Mutating a nanobody against a SAM domain-containing protein

The target is a SAM domain-containing protein from Boreoeutheria.

Target sequence: MPTRPASSPSPDGQDARRPRSRNPSTWTVEDVVWFVKDADPQALGPHVELFRKHEIDGNALLLLKSDMIMKYLGLKLGPALKLCYHIDKLKQAKF

Starting nanobody sequence: QVQLQESGGGLVQPGGSLRLSCAASGTDLFIFRSGWYRQAPGKERELVASIASSGNTDYAESVEGRFTISRDNVKNTLYLQMNSLKPEDTAMYYCRDSFTESWGQGTQVTVSS

Folding the sequences together gives this model.
Amino acid sequence: MPTRPASSPSPDGQDARRPRSRNPSTWTVEDVVWFVKDADPQALGPHVELFRKHEIDGNALLLLKSDMIMKYLGLKLGPALKLCYHIDKLKQAKF
Amino acid sequence: QVQLQESGGGLVQPGGSLRLSCAASGTDLFIFRSGWYRQAPGKERELVASIASSGNTDYAESVEGRFTISRDNVKNTLYLQMNSLKPEDTAMYYCRDSFTESWGQGTQVTVSS
């Protein structure tokens, strides 16, 4: 039963462990899964197993492009564009 | 460092409206889920509303249809529009994102005739 020590519950009551850092370059595959469910639960949440299957950690996430997402992760155009949007936001954010 | 500052609370009659604001610095509210919590005297803190980076919203059953969460990514500010207020909405209201560990001072909402 792995939980972060002294962690507060997330605003939505999400069960997955949150990352130790806001910086995506430090994220494990499970941290990426958490982020995908946190950021876009309806469009991307149903697809989290693809991130595990393809071992997408934080650094890999930041390298994904729309053609790779559709070709290798098999997402339809809509979810693929939304994933790209979230990746772009991560790249623009200060950590 | 991350700072979230709540404002907009006050005294209002039943049926009234208030708009709460949460100004953020040191983090971008559009990256992670954020939300509003409240705590009435003698009760545990509860989630009132949350909004994901995608814009997906969730509400407590007790406020659904009356409250609306929103954010302004340019101003980096989270809002809670509270309509049709009831005495049971009286509480201290707090904002937080998924990574915020501590609670701020909050903003008091008091609904009484």

All structures and binding outcomes here are computed predictions, with no experimental measurements behind them.

Problem. Binder S34, in CDR1, makes no lasting target contact, while S53, in CDR2, rests against target A39 and hydrogen-bonds to it backbone to backbone. Up, down, or flat: binding after S34I with S53I?

Solution. Far down, by prediction. The variant has no reliable placement on the target. A branched isoleucine may crowd the backbone pairing with target A39, but either mutation could be responsible.

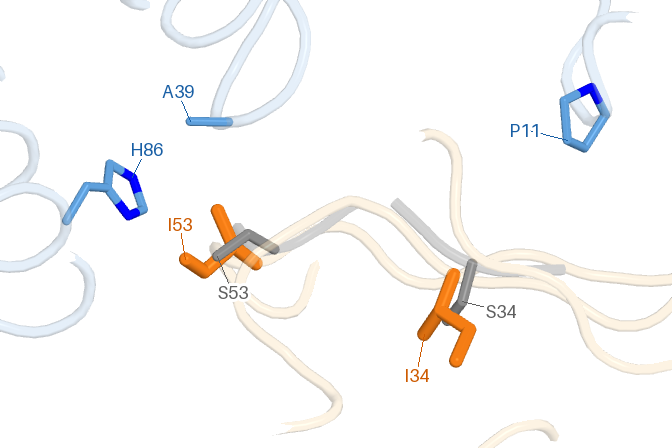
Binder S53I and S34I with target P11, A39 and H86, showing old side chains in gray, new ones in orange and target residues in blue. Throughout, dashed lines are the polar contacts of just the one model drawn; the text follows the consensus of the predictions, so the two can differ.

Problem. Binder F30, in CDR1, lies against K89 on a target helix. What's the verdict on F30Y?

Solution. Neutral: predicted binding is about the same, and the starting design stays. Tyrosine leans on target K89 as phenylalanine does, so the added hydroxyl appears to offer little.

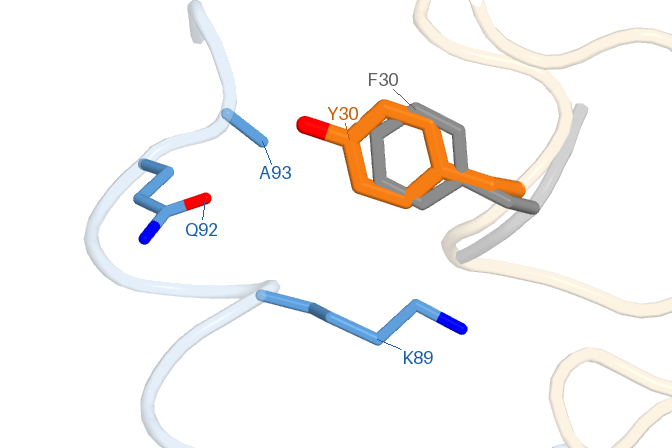
Binder F30Y with target K89, Q92 and A93.

Problem. S53F puts an aromatic ring on the binder residue whose backbone pairs with target A39. Compare this variant with the best design so far: which binds more tightly?

Solution. The best design so far is predicted to. The new ring meets target F35, A39, H86 and L90, but the binder shifts, position 53 loses its backbone bond, and binder N56 leaves target Q42. The added hydrophobic contact apparently cannot repay the disturbance to CDR2.

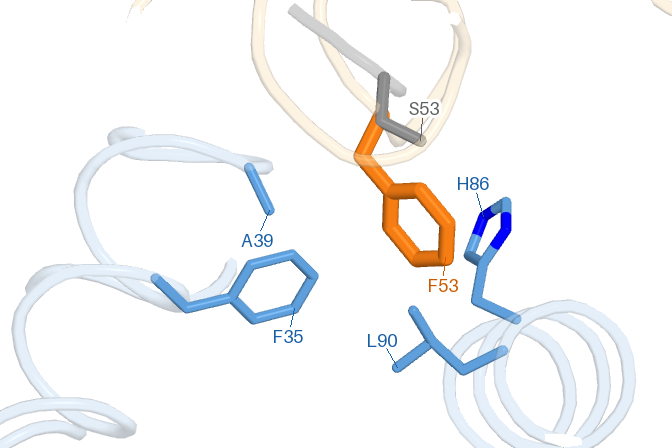
Binder S53F with target F35, A39, H86 and L90.

Problem. Binder F32, in CDR1, sits among target R22, W27, W34 and F35, and binder S53 pairs with target A39. Is F32W with S53R bad news for binding?

Solution. Yes, predicted binding suffers badly, and no dependable complex emerges. Both replacements are larger and may overfill their sites, though their effects cannot be separated.

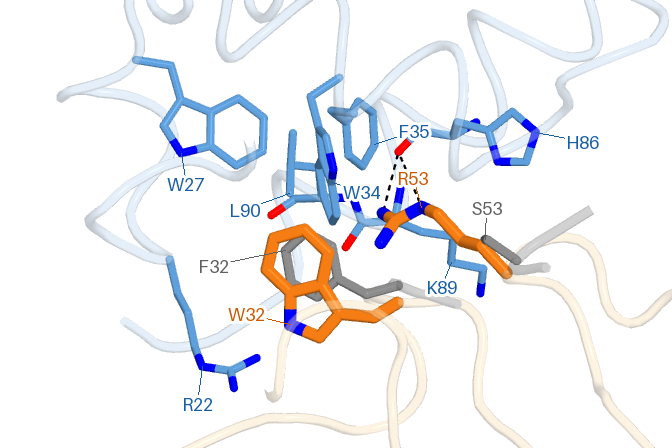
Binder F32W and S53R with target R22, W27, W34, F35, H86, K89 and L90.

Problem. Binder I31, in CDR1, touches target A93, while binder A52, in CDR2, only grazes target D38, A39 and P41. Does binding go up, go down or stay flat after I31K with A52F?

Solution. Modelled binding goes down. The lysine lies against target K89 and hydrogen-bonds to the backbone of Q92, and the phenylalanine meets target P41. The binder shifts, and despite some gains elsewhere, its F32 leaves target W34 and its S53 loses the backbone bond to target A39. Those losses plausibly outweigh the new contacts.

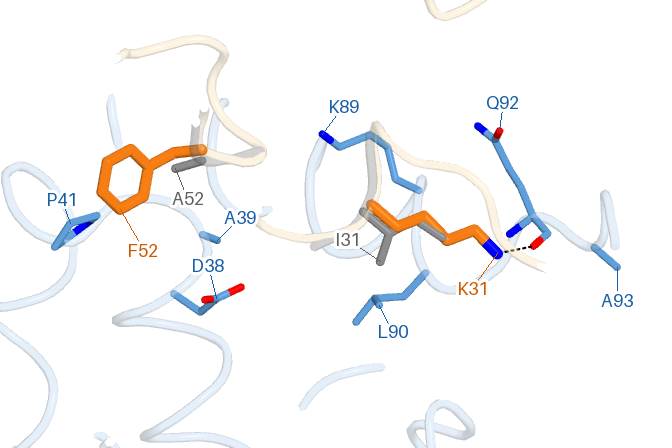
Binder I31K and A52F with target D38, A39, P41, K89, L90, Q92 and A93.

Problem. The ring of binder F32 nestles against target R22 and the aromatic W27, W34 and F35. What's the verdict on F32M?

Solution. Strongly unfavourable, with much weaker predicted binding and no trustworthy bound structure. This single mutation shows that position 32 matters. Methionine is hydrophobic but flexible, and probably cannot replace a flat ring among aromatic neighbours and an arginine.

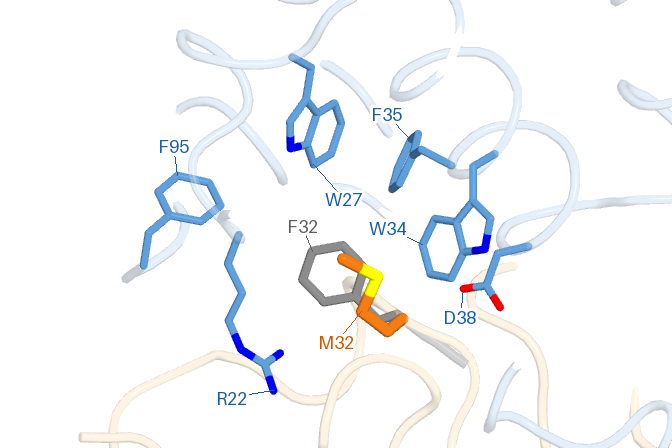
Binder F32M with target R22, W27, W34, F35, D38 and F95.

Problem. Binder E101, in CDR3, forms a salt bridge with target R18, and binder F32 occupies the target's aromatic cluster. Which binds more tightly, a variant with F32M and E101D or the best design so far?

Solution. The best design so far, by a wide computed margin. The variant cannot be placed with confidence. F32M alone does comparable harm, so shortening the acid evidently brings no rescue, and its own effect remains unknown.

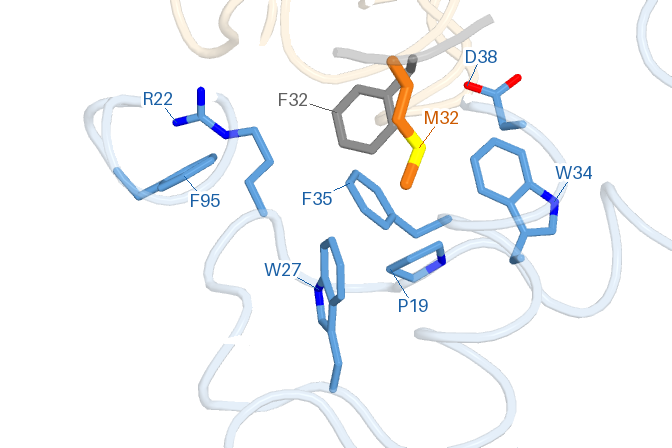
Binder F32M with target P19, R22, W27, W34, F35, D38 and F95.

Problem. Binder F30 leans on target K89, and binder D97, in CDR3, forms a salt bridge with target R22. Is F30Q with D97Q bad news for binding?

Solution. Yes, binding is expected to suffer greatly, and the bound arrangement becomes uncertain. Neutral glutamine cannot keep the salt bridge, which is a plausible cause, but the ring at position 30 disappears at the same time.

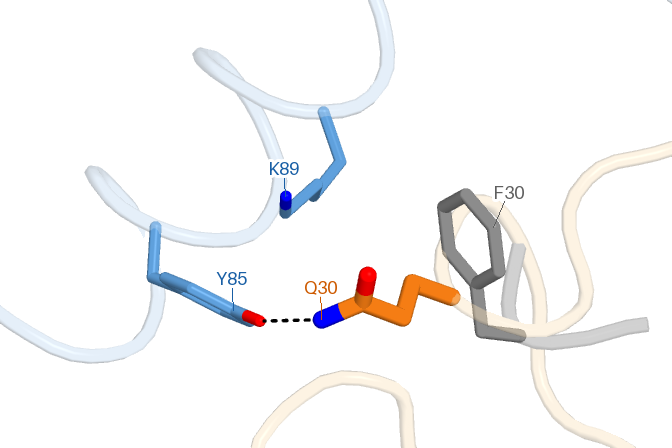
Binder F30Q with target Y85 and K89.

Problem. Binder F32 contacts target R22, W27, W34 and F35, while binder A52 brushes target D38, A39 and P41. Up, down, or flat: binding after F32L with A52G?

Solution. Sharply down in the prediction, with no convincing way to dock. Leucine may fall short as methionine does, for lack of a ring, although glycine could also loosen CDR2.

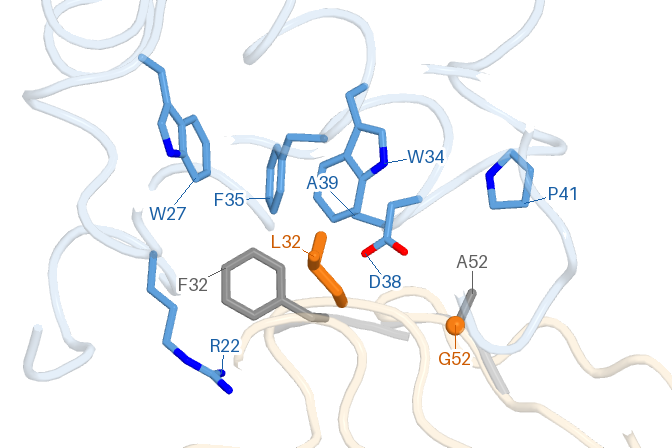
Binder F32L and A52G, laid onto the earlier design's pose, with target R22, W27, W34, F35, D38, A39 and P41.

Problem. Binder R96, in CDR3, makes only glancing contact with target S10 and P11. What's the verdict on R96K?

Solution. Unfavourable, with weaker predicted binding. Lysine keeps the positive charge and still skims target P11, while over in CDR2, binder N56 loses its hold on target Q42. The local contacts do not explain the decline.

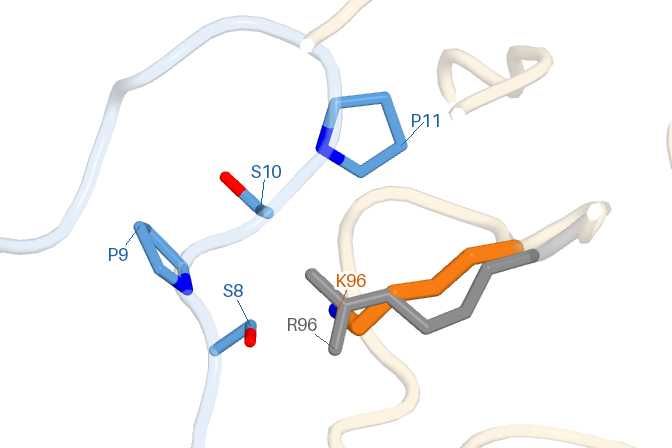
Binder R96K with target S8, P9, S10 and P11.

Problem. F30S removes the binder's ring beside target K89, and R96S removes its arginine near target S10 and P11. Compare the variant carrying both with the best design so far: which binds more tightly?

Solution. The variant is predicted to, and both mutations are carried forward. Binder S30 hydrogen-bonds to target K89, and binder S96 has no persistent contact. The binder shifts: its E101 trades target R18 for R22 as a salt-bridge partner, while its T27 and I31 let go of target R22 and A93, respectively. This comparison alone cannot credit either serine.

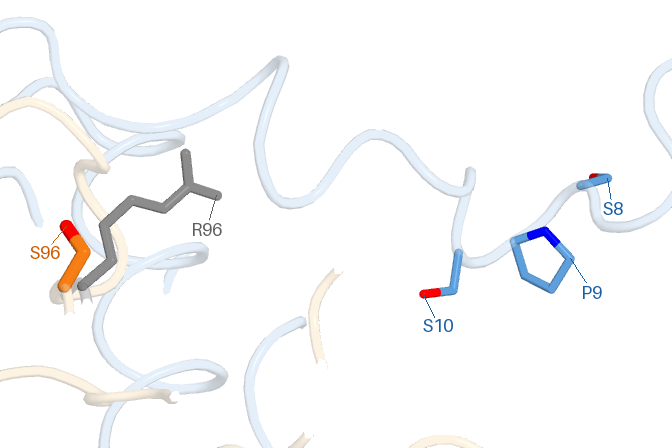
Binder R96S with target S8, P9 and S10.

Problem. Binder S53 and S54, in CDR2, both pair with the backbone of target A39. The former now also hydrogen-bonds to target H86, and the latter rests on target D40. Is S53D with S54K bad news for binding?

Solution. Yes, modelled binding falls steeply, and no reliable complex forms. Although lysine might seem suited to target D40, this close backbone approach may leave too little room or water for charged groups. Neither mutation can be singled out.

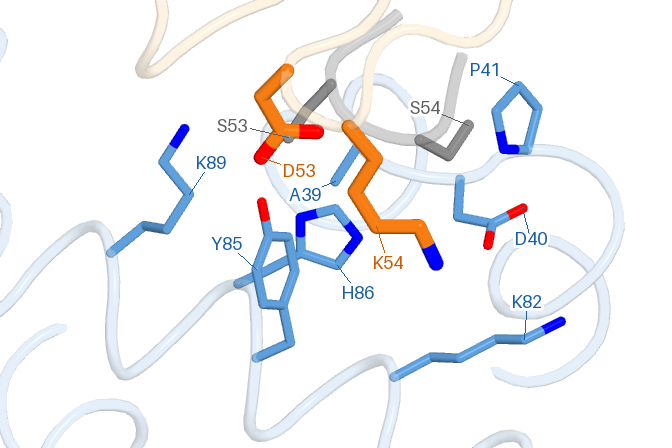
Binder S54K and S53D with target A39, D40, P41, K82, Y85, H86 and K89.

Problem. Binder A52 now sits against target P41, and binder E101 pairs with target R22. Is binding up, down, or flat after A52I with E101L?

Solution. Predicted binding is far down. The isoleucine touches target D40 and the leucine target R18, with the salt bridge from position 101 gone. The binder moves, breaking the backbone bonds from its R33 to target D38 and from its S53 to target A39. Both crowding in CDR2 and the lost charge could contribute.

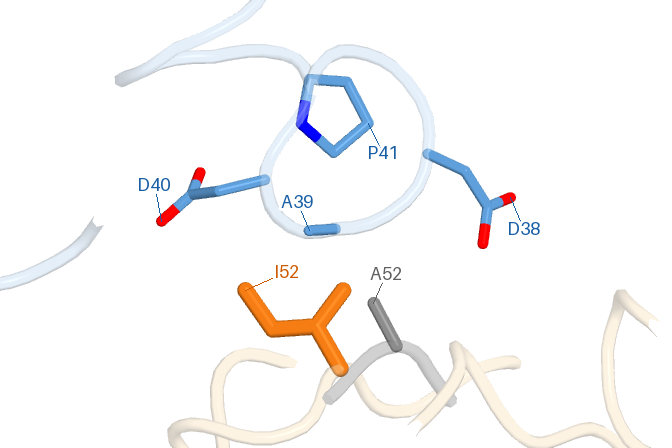
Binder A52I with target D38, A39, D40 and P41.

Problem. Binder S30 hydrogen-bonds to target K89. What's the verdict on S30F, which returns this position to its starting residue?

Solution. Favourable: predicted binding improves, and this becomes the best design so far. Binder F30 bonds to target K89 through its backbone, and binder I31 gains contact with target L90, suggesting that CDR1 sits better against the helix.

Only R96S now separates the design from the start, so the earlier gain appears to come from R96S in spite of F30S. Since serine does better than arginine and lysine does worse, a long, positive side chain at binder position 96 may hinder CDR3 from settling beside the target's arginine-rich loop. That is an inference, and it leaves the gap between lysine and arginine unexplained.

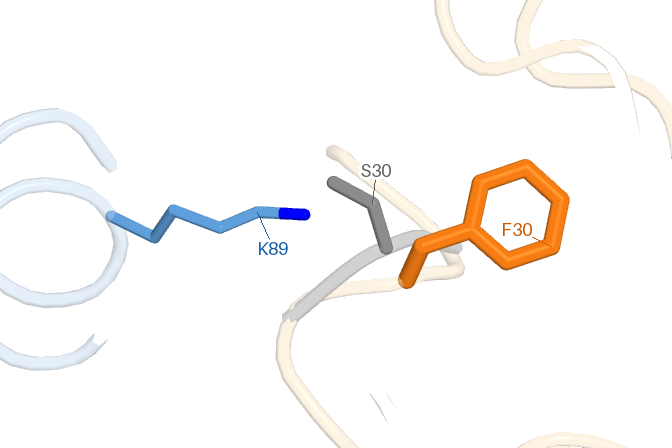
Binder S30F with target K89.

Problem. Binder F32 now touches target F95 as well as R22, W27, W34 and F35, and binder T100, in CDR3, hydrogen-bonds to target R18. Which binds more tightly, a variant with F32S and T100E or the best design so far?

Solution. The best design so far is predicted to bind far more tightly, and the variant finds no credible placement. Glutamate could in principle pair with target R18, but serine probably leaves the aromatic cluster unfilled. That fits F32M, without clearing T100E.

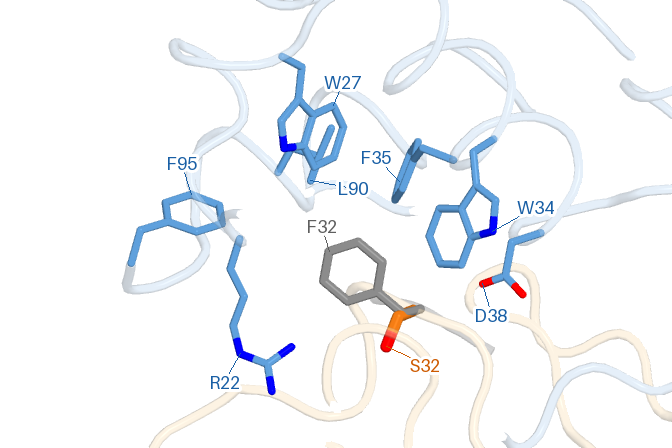
Binder F32S with target R22, W27, W34, F35, D38, L90 and F95.

Problem. Binder S53 bonds to target A39 and H86, while binder N56, also in CDR2, lies on target P41 and hydrogen-bonds to Q42. Is S53G with N56T bad news for binding?

Solution. Yes, computed binding is much weaker. In a shifted complex, the glycine backbone bonds to target K89 instead, the threonine scarcely reaches target Q42, and binder E101 swaps target R22 for R18. Together the mutations seem to remove the polar contacts that align CDR2.

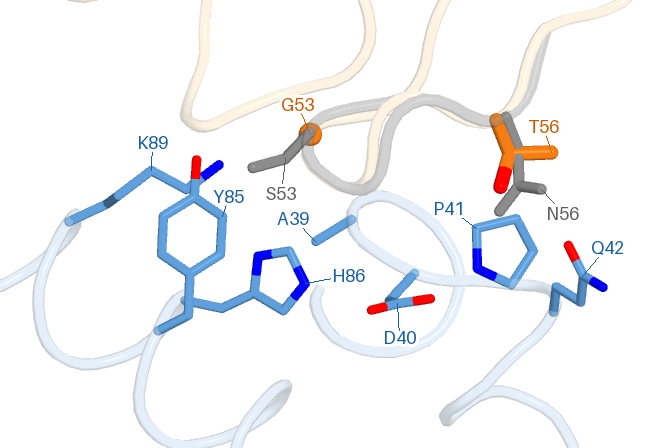
Binder S53G and N56T with target A39, D40, P41, Q42, Y85, H86 and K89.

Problem. Binder S53 is a small polar residue hydrogen-bonded to target A39 and H86. Up, down, or flat: binding after S53N alone?

Solution. Down by a large predicted margin, with no well-defined complex. Asparagine can hydrogen-bond too, so polarity alone seems insufficient. Taken with S53F, this suggests that the site suits serine's small size and particular geometry.

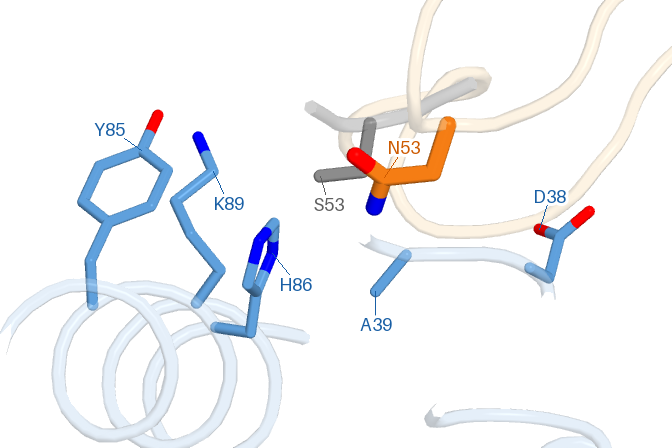
Binder S53N with target D38, A39, Y85, H86 and K89.

Problem. Binder S54 touches target D40 and bonds to the backbone of A39 through both its own backbone and its hydroxyl. What's the verdict on S54Q?

Solution. Very unfavourable, with far weaker binding expected. Glutamine keeps the backbone pairing and the contact with target D40, but the side-chain bond disappears. Binder A52 also leaves target P41, and binder I31 leaves target K89 and L90. Serine's short reach to the target backbone probably helps seat both loops.

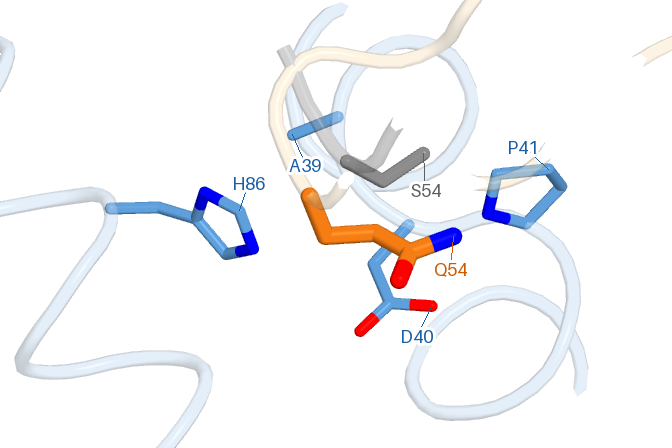
Binder S54Q with target A39, D40, P41 and H86.

Problem. Binder I31 lies against target K89, L90 and A93, and binder R33, also in CDR1, bonds through its backbone to target D38. Compare a variant carrying I31L and R33G with the best design so far: which binds more tightly?

Solution. Neither; they look about equivalent in the prediction, so the mutations are not kept. Leucine holds the same partners and adds target F95, while glycine preserves the backbone bond. As the binder shifts, its F32 exchanges target W34 for L90, and its S53 exchanges target H86 for K89. The pair is probably tolerated because position 31 stays hydrophobic and the bond at position 33 needs no side chain.

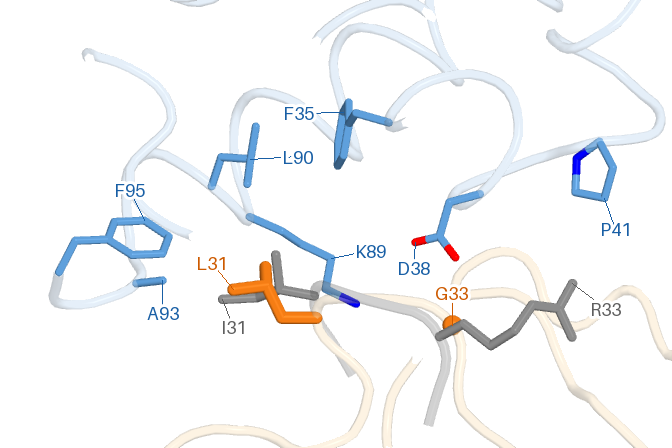
Binder I31L and R33G with target F35, D38, P41, K89, L90, A93 and F95.

The best design overall is the starting nanobody with R96S alone. It is predicted to bind far better than the start, and its interface is modelled with confidence.

Final sequence: QVQLQESGGGLVQPGGSLRLSCAASGTDLFIFRSGWYRQAPGKERELVASIASSGNTDYAESVEGRFTISRDNVKNTLYLQMNSLKPEDTAMYYCSDSFTESWGQGTQVTVSS

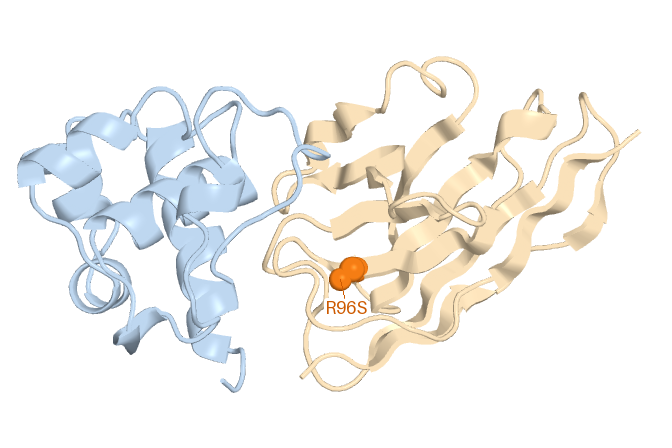
The whole final complex, with the target in pale blue, the binder in pale orange and the changed side chain, binder S96, as orange spheres.

Against this target, the predictions favour phenylalanine at binder position 32, set among target R22, W27, W34, F35 and F95. Every variant that replaces it fares far worse, though only methionine is tested alone. Nearby, they favour an aromatic residue over serine at binder position 30, and are consistent with a hydrophobic residue at 31 facing target K89, L90 and A93. Binder D28 forms a salt bridge with target K89, and binder position 33 holds target D38 through its backbone.

In the binder's CDR2, the predictions favour serines at 53 and 54, close against the backbone of target A39. They also support keeping binder A52 and N56 beside target P41 and Q42, although that evidence comes only from paired mutations.

In CDR3, the favoured design presents the acidic D97 and E101 to target R22, again supported only by paired mutations. Binder S98 and T100 hydrogen-bond to target D38 and R18, respectively, and the ring of binder F99 lies across the target's arginine-rich loop and W34. Small, neutral serine is preferred at binder position 96, even without a lasting contact of its own. The predictions argue against a long positive residue there, against losing the ring at 32, and against adding bulk to CDR2 at the expense of its hydrogen bonds to the target backbone.